# Mutating a minibinder against a staphylococcal Nudix protein

The target was a Nudix hydrolase domain-containing protein from Staphylococcus.

Target sequence: MKELKVVYALITNSHDEVLLVLNRDNNEWSLPGGKVERQETLECALKREVYEETGLSCEVGDVVSINEAQSSHYQLHTLFIMFKATINNTEIKTQMMEEIKDVQWFTIKQADQLLTYYEHSLYQFLTNHATYYDEGILE

Starting binder: DDDDDDERLIRALRRFLYRNYRREIREFIEYVREELGIDVSLADEFRLMSKMRQAIKEAEDDLEELMELVFIMFDPELFHEFFAERLEEVRQ

Backbone model:
């Protein structure tokens, strides 16, 4: 069974804004994030993807959503994990100019309209939480 | 209820595909260059990316098609076959 793990960052600031990235290919805004690579914890993957896409260093917070699916036909197990995160710096500078067209802060209301979630979906995520502990790579 | 669960998964898969297909194609091309010694031109790379982007667009909100595209990206044999056919088509 092949496994796909993807992490996304719901990054907020002191003005209750959410950080989004603009995909160059389809002009869609989305949360920063991406695939968890081999030998990465979820925290490491999220920090790497956020830095690559936005240039920001972040601290990983609570899990706010998990989407899971399994296909016996394709022998594929998908796990999408959304985390709250906070930033350590403020200078936005994507490392992925070919993939990321823009990076901007939006109000929650604006972000909901741009992400095409059901009404108040980001608001729902912000009220969800489960404590995440990164126990690291042990041995 | 069930619709909401499917919609969330559909959006997540679509978001993943659009965000990652370029990276996955580049990684696949580098592997082919290094392991098989096959030279893939920059023009061929762009053609592969255009074909995958079009496939994602055509899948829209069809969960089965989105899952199939994800599966292709994780199966090296299917990934190779998907692009080999497309490469012949584009080069003509």
């Amino acid at each position: 069974m092949k496994e796909l793990k993807v992490v996304y960052a719901l990054i907020t600031n002191s003005h209750d804004e959410v950080l989004l990235v603009l995909n160059r290919d389809n002009n869609e805004w989305s949360l920063p994030g991406g695939k968890v690579e081999r030998q990465e914890t979820l925290e490491c993957a999220l920090k790497r993807e956020v830095y690559e896409e936005t240039g920001l260093s972040c601290e990983v917070g609570d899990v706010v959503s998990i989407n899971e699916a399994q296909s016996s036909h394709y022998q594929l197990h998908t796990l999408f994990i959304m985390f709250k995160a906070t930033i350590n710096n403020t200078e936005i500078k994507t490392q992925m100019m070919e993939e990321i067209k823009d990076v901007q802060w939006f109000t929650i209301k604006q972000a909901d309209q741009l992400l095409t979630y059901y009404e108040h979906s980001l608001y729902q995520f912000l009220t969800n939480h489960a404590t995440y502990y990164d126990e690291g790579i042990l041995e | 209820d069930d619709d909401d669960d499917d919609e969330r998964l559909i959006r997540a898969l679509r978001r993943f595909l659009y965000r990652n297909y370029r990276r996955e194609i580049r990684e696949f091309i580098e592997y082919v260059r290094e392991e098989l010694g096959i030279d893939v031109s920059l023009a061929d790379e762009f053609r592969l990316m255009s074909k995958m982007r079009q496939a994602i667009k055509e899948a829209e909100d069809d969960l089965e098609e989105l899952m199939e595209l994800v599966f292709i990206m994780f199966d090296p044999e299917l990934f190779h076959e998907f692009f080999a056919e497309r490469l012949e088509e584009v080069r003509q």

All structures and binding outcomes here were predicted by computation, and none was measured experimentally.

## Round 1: Met49Lys/Phe74Val

Judged against the starting design, Met49Lys/Phe74Val conferred greatly improved predicted binding. On binder helix 2, Met49 had lacked a stable partner, whereas lysine formed a salt bridge with target Glu98. On helix 3, Phe74 had touched target Lys2, Leu4, Lys35 and Leu76. Valine kept only Leu4, while binder Asp75 settled against target Lys2. Charge pairing or reduced crowding may have helped, and this became the current lead.

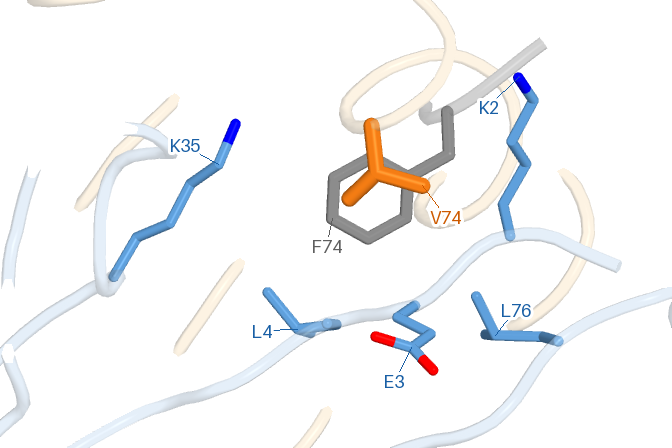
Phe74Val beside target Lys2, Leu4, Lys35 and Leu76, with the old side chain gray, the new one orange and target residues blue. Only one of the repeated predictions is pictured each time, with dashes for its possible hydrogen bonds; the text follows the consensus of the predictions, so the two can differ.

## Round 2: Leu13Phe/Asp75Glu

If tested, Leu13Phe/Asp75Glu was expected to come out behind the current lead. On helix 1, Phe13 added target Thr78 to leucine's contact with Phe80. In a binder loop, Glu75 kept the salt bridge to target Lys2 but lost the close packing, and binder Val74 left target Leu4. Those losses may have outweighed the gain.

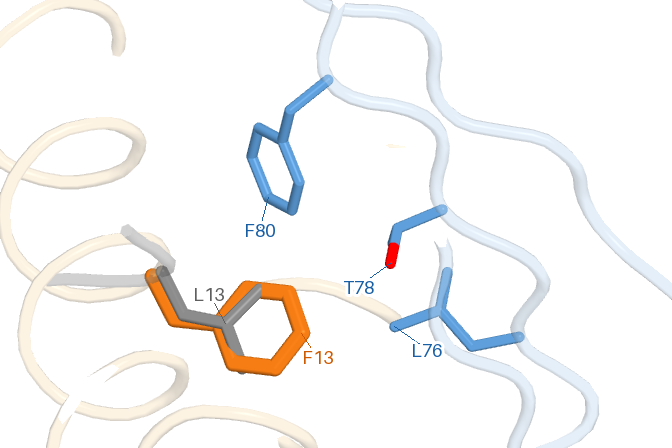
Leu13Phe with target Leu76, Thr78 and Phe80.

## Round 3: Leu9Trp/Asp75Trp

Summed up briefly, the prediction for Leu9Trp/Asp75Trp was far worse. Leu9 on helix 1 had rested against target Ala69, and Asp75 had paired with target Lys2. No reliable complex emerged, perhaps because of tryptophan's bulk or the missing charge.

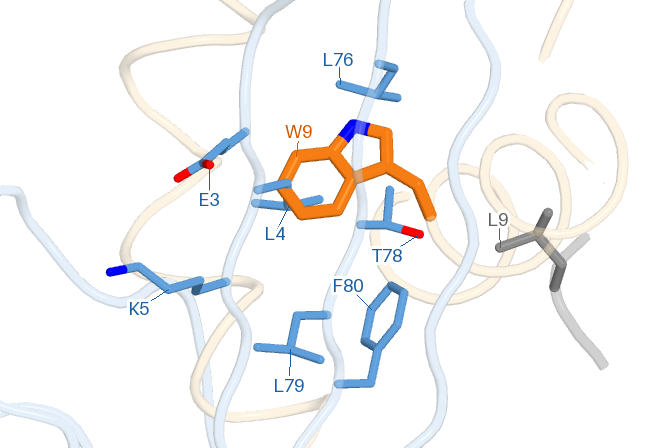
Leu9Trp laid onto the earlier pose, with target Leu4, Leu76, Thr78 and Phe80.

## Round 4: Tyr18Val/Arg26Asn

Against the current lead, Tyr18Val/Arg26Asn diminished predicted binding. On helix 1, Tyr18 had lain against target Asp25 and Asn26, whereas valine touched only Asn23. Binder Arg26 had formed salt bridges with target Glu98 and Glu99, which the shorter, neutral asparagine could not replace. Either loss could have loosened the hold on these target loops.

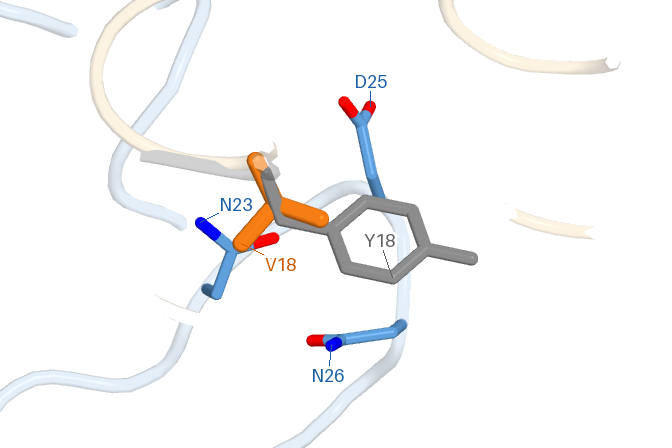
Tyr18Val near target Asn23, Asp25 and Asn26.

## Round 5: Arg11Gln/Glu24Ser

In a test, Arg11Gln/Glu24Ser would be expected to finish far behind the current lead. Both residues sat on helix 1, Arg11 against target Tyr117 and Glu24 paired with target Lys35, though close to Glu37. The variant could not be placed with confidence, suggesting that at least one of those attractions mattered.

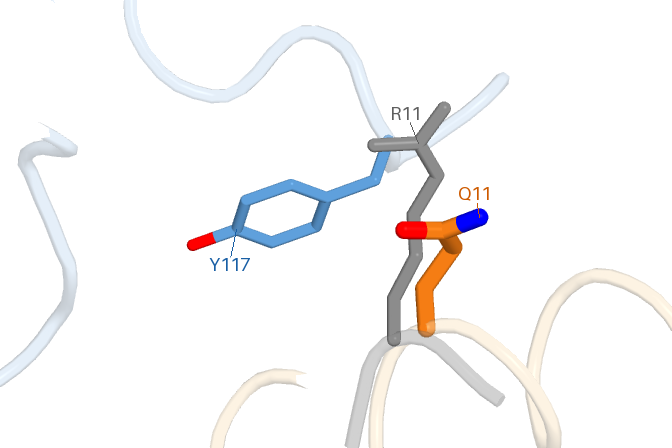
Arg11Gln beside target Tyr117.

## Round 6: Arg15Lys/Arg19Lys

In a word, the prediction for Arg15Lys/Arg19Lys was worse. On helix 1, Lys15 stayed against target Ser30 but lost Tyr117. Lys19 retained its bonds to target Glu53 and the Gly33 backbone, but lost Asn23, Ile100 and a hydrogen bond to Ser30. Charge was conserved, so arginine's broader hydrogen-bonding head probably mattered at one position or both.

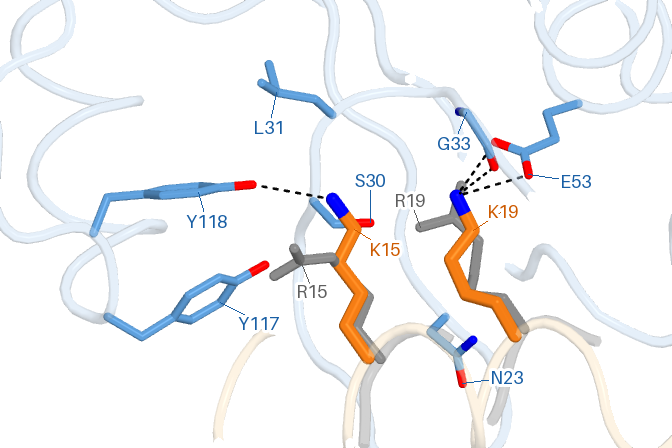
Arg15Lys/Arg19Lys with target Asn23, Ser30, Gly33, Glu53 and Tyr117.

## Round 7: Ala12Met/Leu13Tyr

Compared with the current lead, Ala12Met/Leu13Tyr improved modelled binding. Both original helix 1 residues had touched only target Phe80. Methionine also reached target Asn67, while tyrosine spread across Leu76, Thr78 and Phe80 and hydrogen-bonded to Thr78. Fuller coverage of this largely nonpolar patch was a plausible explanation, though neither mutation was tried alone. Both were carried forward.

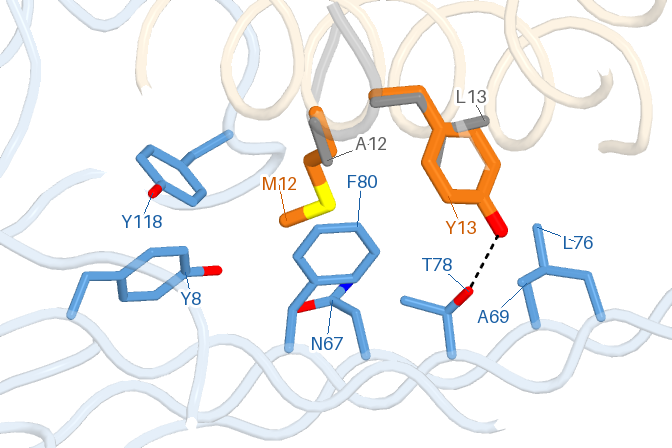
Ala12Met/Leu13Tyr with target Asn67, Leu76, Thr78 and Phe80.

## Round 8: Tyr13Glu/Tyr18Thr

If tested, Tyr13Glu/Tyr18Thr was expected to trail the current lead badly. It removed the rings covering target Leu76, Thr78 and Phe80 and the Asp25–Asn26 loop, and gave no trustworthy pose. Burying glutamate against a nonpolar surface would probably be costly, although Thr18 may also have contributed.

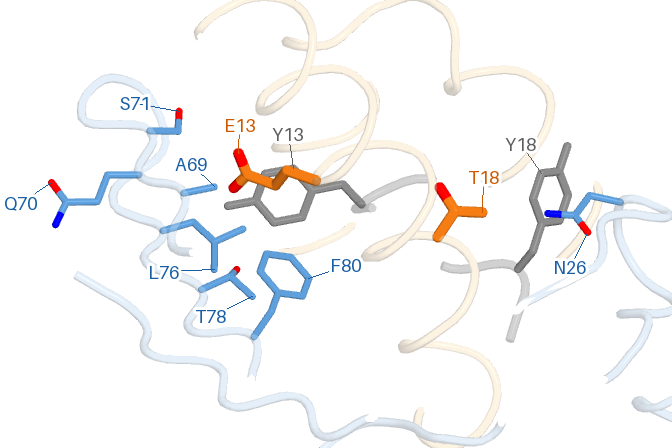
Tyr13Glu/Tyr18Thr near target Asn26, Leu76, Thr78 and Phe80.

## Round 9: Arg22Ile/Glu68Gln

My one-word summary of the prediction for Arg22Ile/Glu68Gln was neutral. On helix 1, Ile22 gave up a salt bridge to target Asp25 but still touched Glu98 and Glu99. On helix 3, Gln68 leaned on target Tyr74 as glutamate had. The retained packing apparently sufficed, and the lead stayed unchanged.

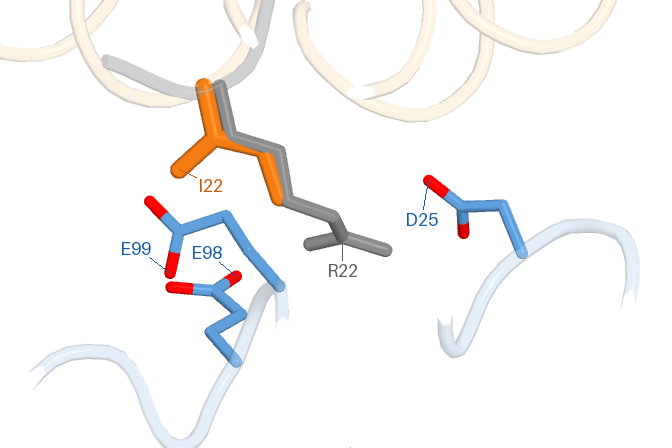
Arg22Ile with target Asp25, Glu98 and Glu99.

## Round 10: Leu9Phe/Arg15Lys

Judged against the current lead, Leu9Phe/Arg15Lys conferred essentially no change in predicted binding. Phe9 reached beyond target Ala69 to Asn67 and Phe80, while binder Met12 lost Asn67. Lys15 traded hydrogen bonds with target Tyr117 and Tyr118 for ones with Ser30 and the Leu31 backbone. Gains and losses may have cancelled, and neither mutation was kept.

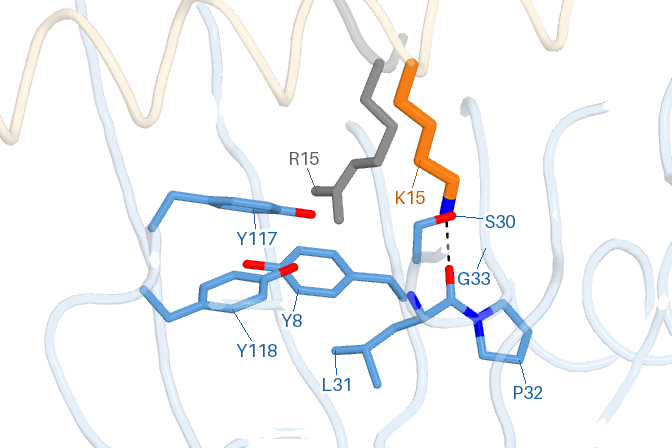
Arg15Lys among target Ser30, Leu31, Tyr117 and Tyr118.

## Round 11: Arg22Gly/Arg23Lys

In a test, Arg22Gly/Arg23Lys would be expected to finish about level with the current lead. Gly22 lost target Asp25 and Glu98 and only grazed Glu99. Neighbouring Lys23 kept the salt bridge to target Glu52, lost those to Glu37 and Glu49, and remained near positively charged Arg48. The lost bridges looked dispensable, but the variant was not adopted.

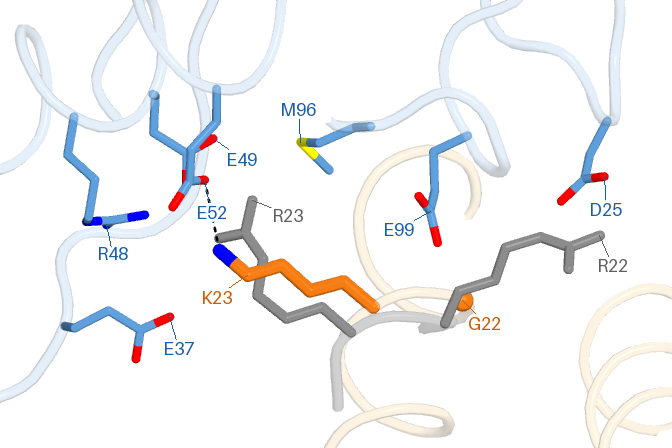
Arg22Gly/Arg23Lys with target Asp25, Glu37, Arg48, Glu49, Glu52 and Glu99.

## Round 12: Phe16Arg/Glu68Trp

Put briefly, Phe16Arg/Glu68Trp was predicted to be much worse. Phe16 on helix 1 had nestled against target Leu4 and Lys35, and Glu68 against target Tyr74. Arginine would bring positive charge beside a leucine and a lysine, a likely mismatch. With no dependable structure, crowding by tryptophan could not be excluded either.

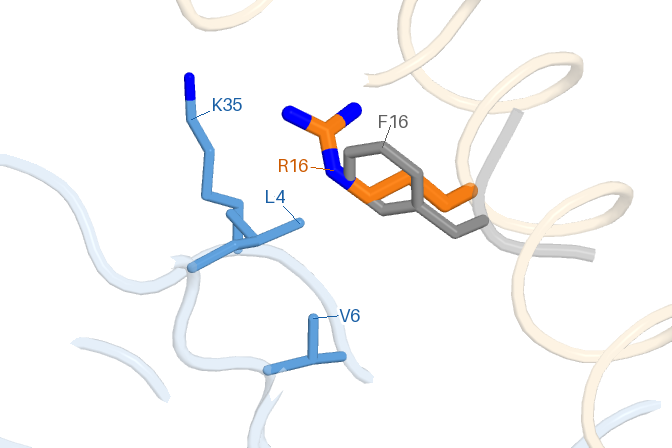
Phe16Arg beside target Leu4, Val6 and Lys35.

## Round 13: Tyr13Ala/Lys49Phe

Relative to the current lead, Tyr13Ala/Lys49Phe sharply diminished computed binding. Alanine lacked the ring and hydroxyl that had engaged the patch around target Thr78, and phenylalanine could not reproduce the salt bridge to target Glu98. Either loss might explain why no convincing bound arrangement appeared.

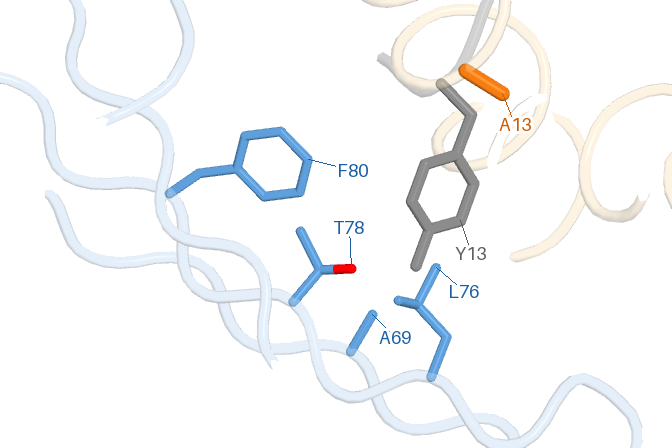
Tyr13Ala with target Ala69, Leu76, Thr78 and Phe80.

## Round 14: Asp5Arg/Met67Leu

If tested, Asp5Arg/Met67Leu was expected to come out ahead of the current lead. The direct contacts did not explain why: position 5 on helix 1 had no lasting partner before or after, and position 67 on helix 3 still touched target Tyr74. Elsewhere, binder Arg8 gained packing against target Tyr117 and Tyr118, and binder Arg11 paired with target Glu28, although binder Tyr13 lost target Leu76. The benefit may have been indirect. This became the new lead.

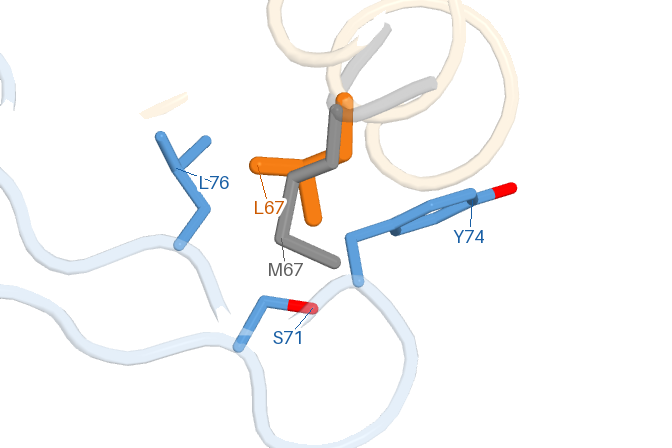
Met67Leu near target Ser71, Tyr74 and Leu76.

## Round 15: Asp61Gly/Glu64Asp

My short summary of the prediction for Asp61Gly/Glu64Asp was far worse. Asp61, in a binder loop, had no regular partner, and Glu64 on helix 3 only brushed target Tyr74, so contacts explained little. The variant had no reliable pose. Glycine's flexibility or aspartate's weaker helix preference might have unsettled the binder itself.

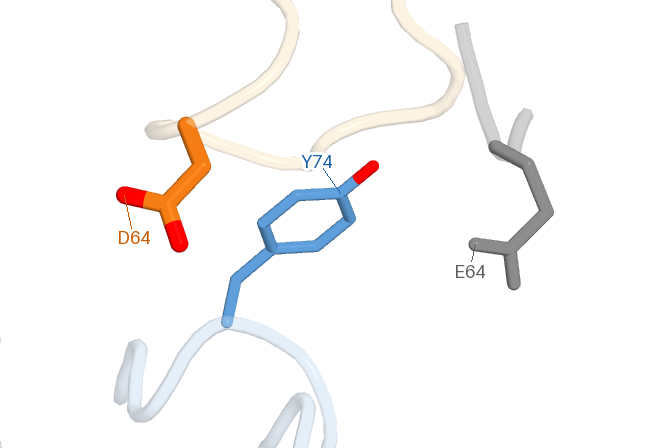
Glu64Asp laid onto the earlier pose, beside target Tyr74.

## Round 16: Arg15Asn/Glu68Lys

Against the current lead, Arg15Asn/Glu68Lys left predicted binding about the same. Asn15 kept a hydrogen bond to target Ser30 but lost Glu53 and the Leu31 and Gly33 backbones. Binder Arg19 picked up both backbone bonds, possibly compensating. Lys68 still rested on target Tyr74 despite the charge reversal. The lead was retained.

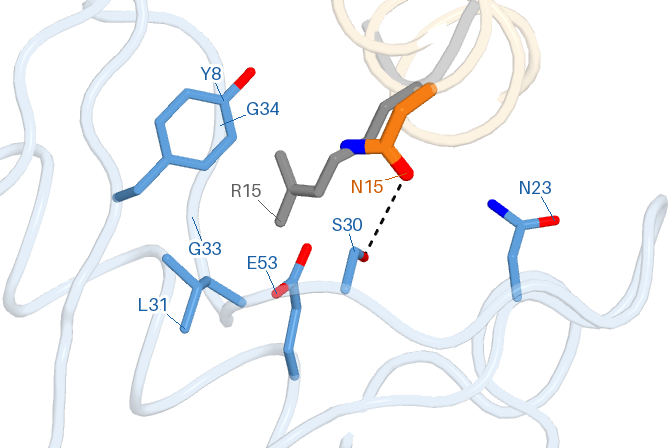
Arg15Asn with target Ser30, Leu31, Gly33 and Glu53.

## Round 17: Tyr21Glu/Lys49Glu

In a test, Tyr21Glu/Lys49Glu would be expected to fall far behind the current lead. Tyr21 on helix 1 had packed against and hydrogen-bonded to target Asp25, while Lys49 by now only skimmed target Glu98. Both mutations put negative charge near acidic target loops, so repulsion may explain why no credible complex was found.

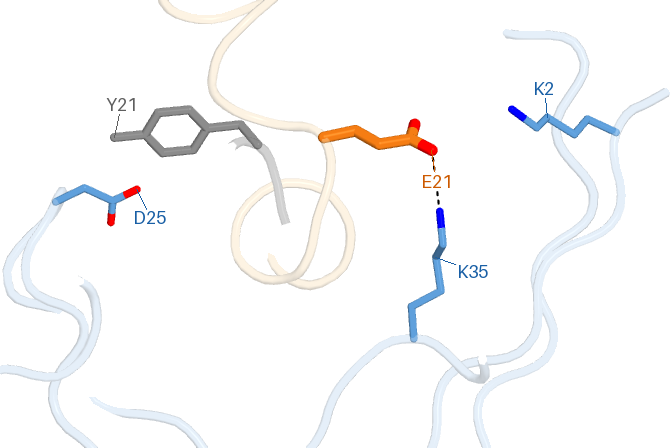
Tyr21Glu with target Lys2, Asp25 and Lys35.

## Round 18: Arg11Leu/Tyr13Thr

In two words, the computed result for Arg11Leu/Tyr13Thr was much worse. Leu11 kept target Tyr117 but lost the salt bridge to Glu28. Thr13 lost target Thr78 and scarcely reached Phe80. Binder Arg15 also shed its hydrogen bonds to target Ser30, Leu31 and Gly33, suggesting that this stretch of helix sat less snugly.

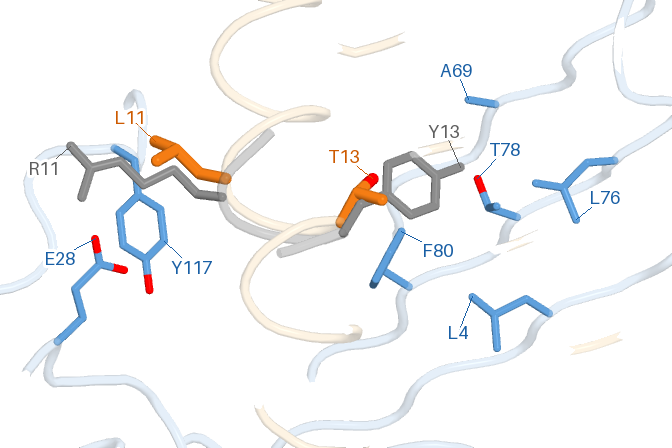
Arg11Leu/Tyr13Thr with target Glu28, Thr78, Phe80 and Tyr117.

## Round 19: Arg15Asn/Tyr21Met

Judged against the current lead, Arg15Asn/Tyr21Met made no appreciable difference to predicted binding. Asn15 replaced arginine's polar network with glancing contacts to target Tyr8, Ser30 and Tyr117. Met21 lost the hydrogen bond to target Asp25 but preserved the packing, which may have been enough. The pair was not carried forward.

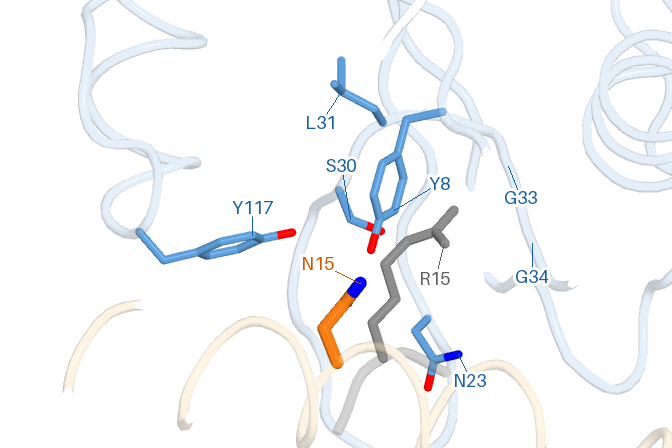
Arg15Asn near target Tyr8, Ser30 and Tyr117.

## What this target wants from a binder

The best design came from round 14 and carried Asp5Arg/Ala12Met/Leu13Tyr/Met49Lys/Met67Leu/Phe74Val. It had a confidently modelled interface and was predicted to bind far better than the start.

Final binder: DDDDRDERLIRMYRRFLYRNYRREIREFIEYVREELGIDVSLADEFRLKSKMRQAIKEAEDDLEELLELVFIMVDPELFHEFFAERLEEVRQ

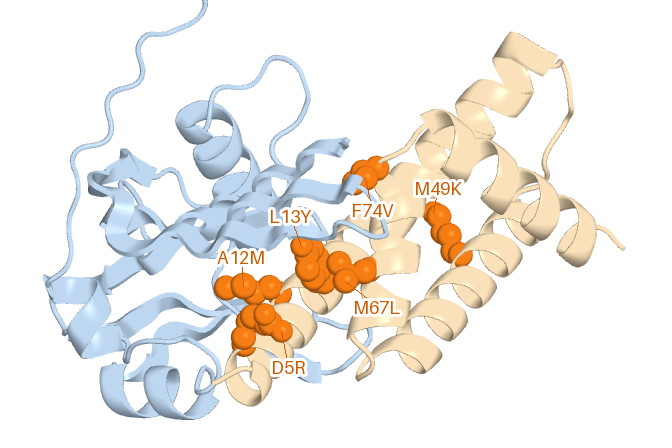
The final complex, with the target pale blue, the binder pale orange and side chains that differ from the start as orange spheres.

Helix 1 carried most of the interface, although paired mutations left each position's role an inference. The predictions favored substantial, uncharged side chains around target Thr78 and Phe80, supplied by binder Met12 and Tyr13, with binder Phe16 against target Leu4. They also favored keeping binder Arg11 near target Glu28 and Tyr117, Arg19 near target Glu53, and Tyr18 against the target's Asp25 loop. Beyond that helix, they favored Lys49 together with the compact Val74, and Leu67 together with Arg5.

Binder positions 15, 22, 23 and 68 accepted some substitutions, even when salt bridges were lost, and position 21 accepted methionine. The predictions argued against variants with small or acidic residues at 13, arginine at 16, glutamates at 21 and 49, or tryptophans at 9 and 75. They also favored leaving Asp61 and Glu64 alone, however little those binder residues touched the target.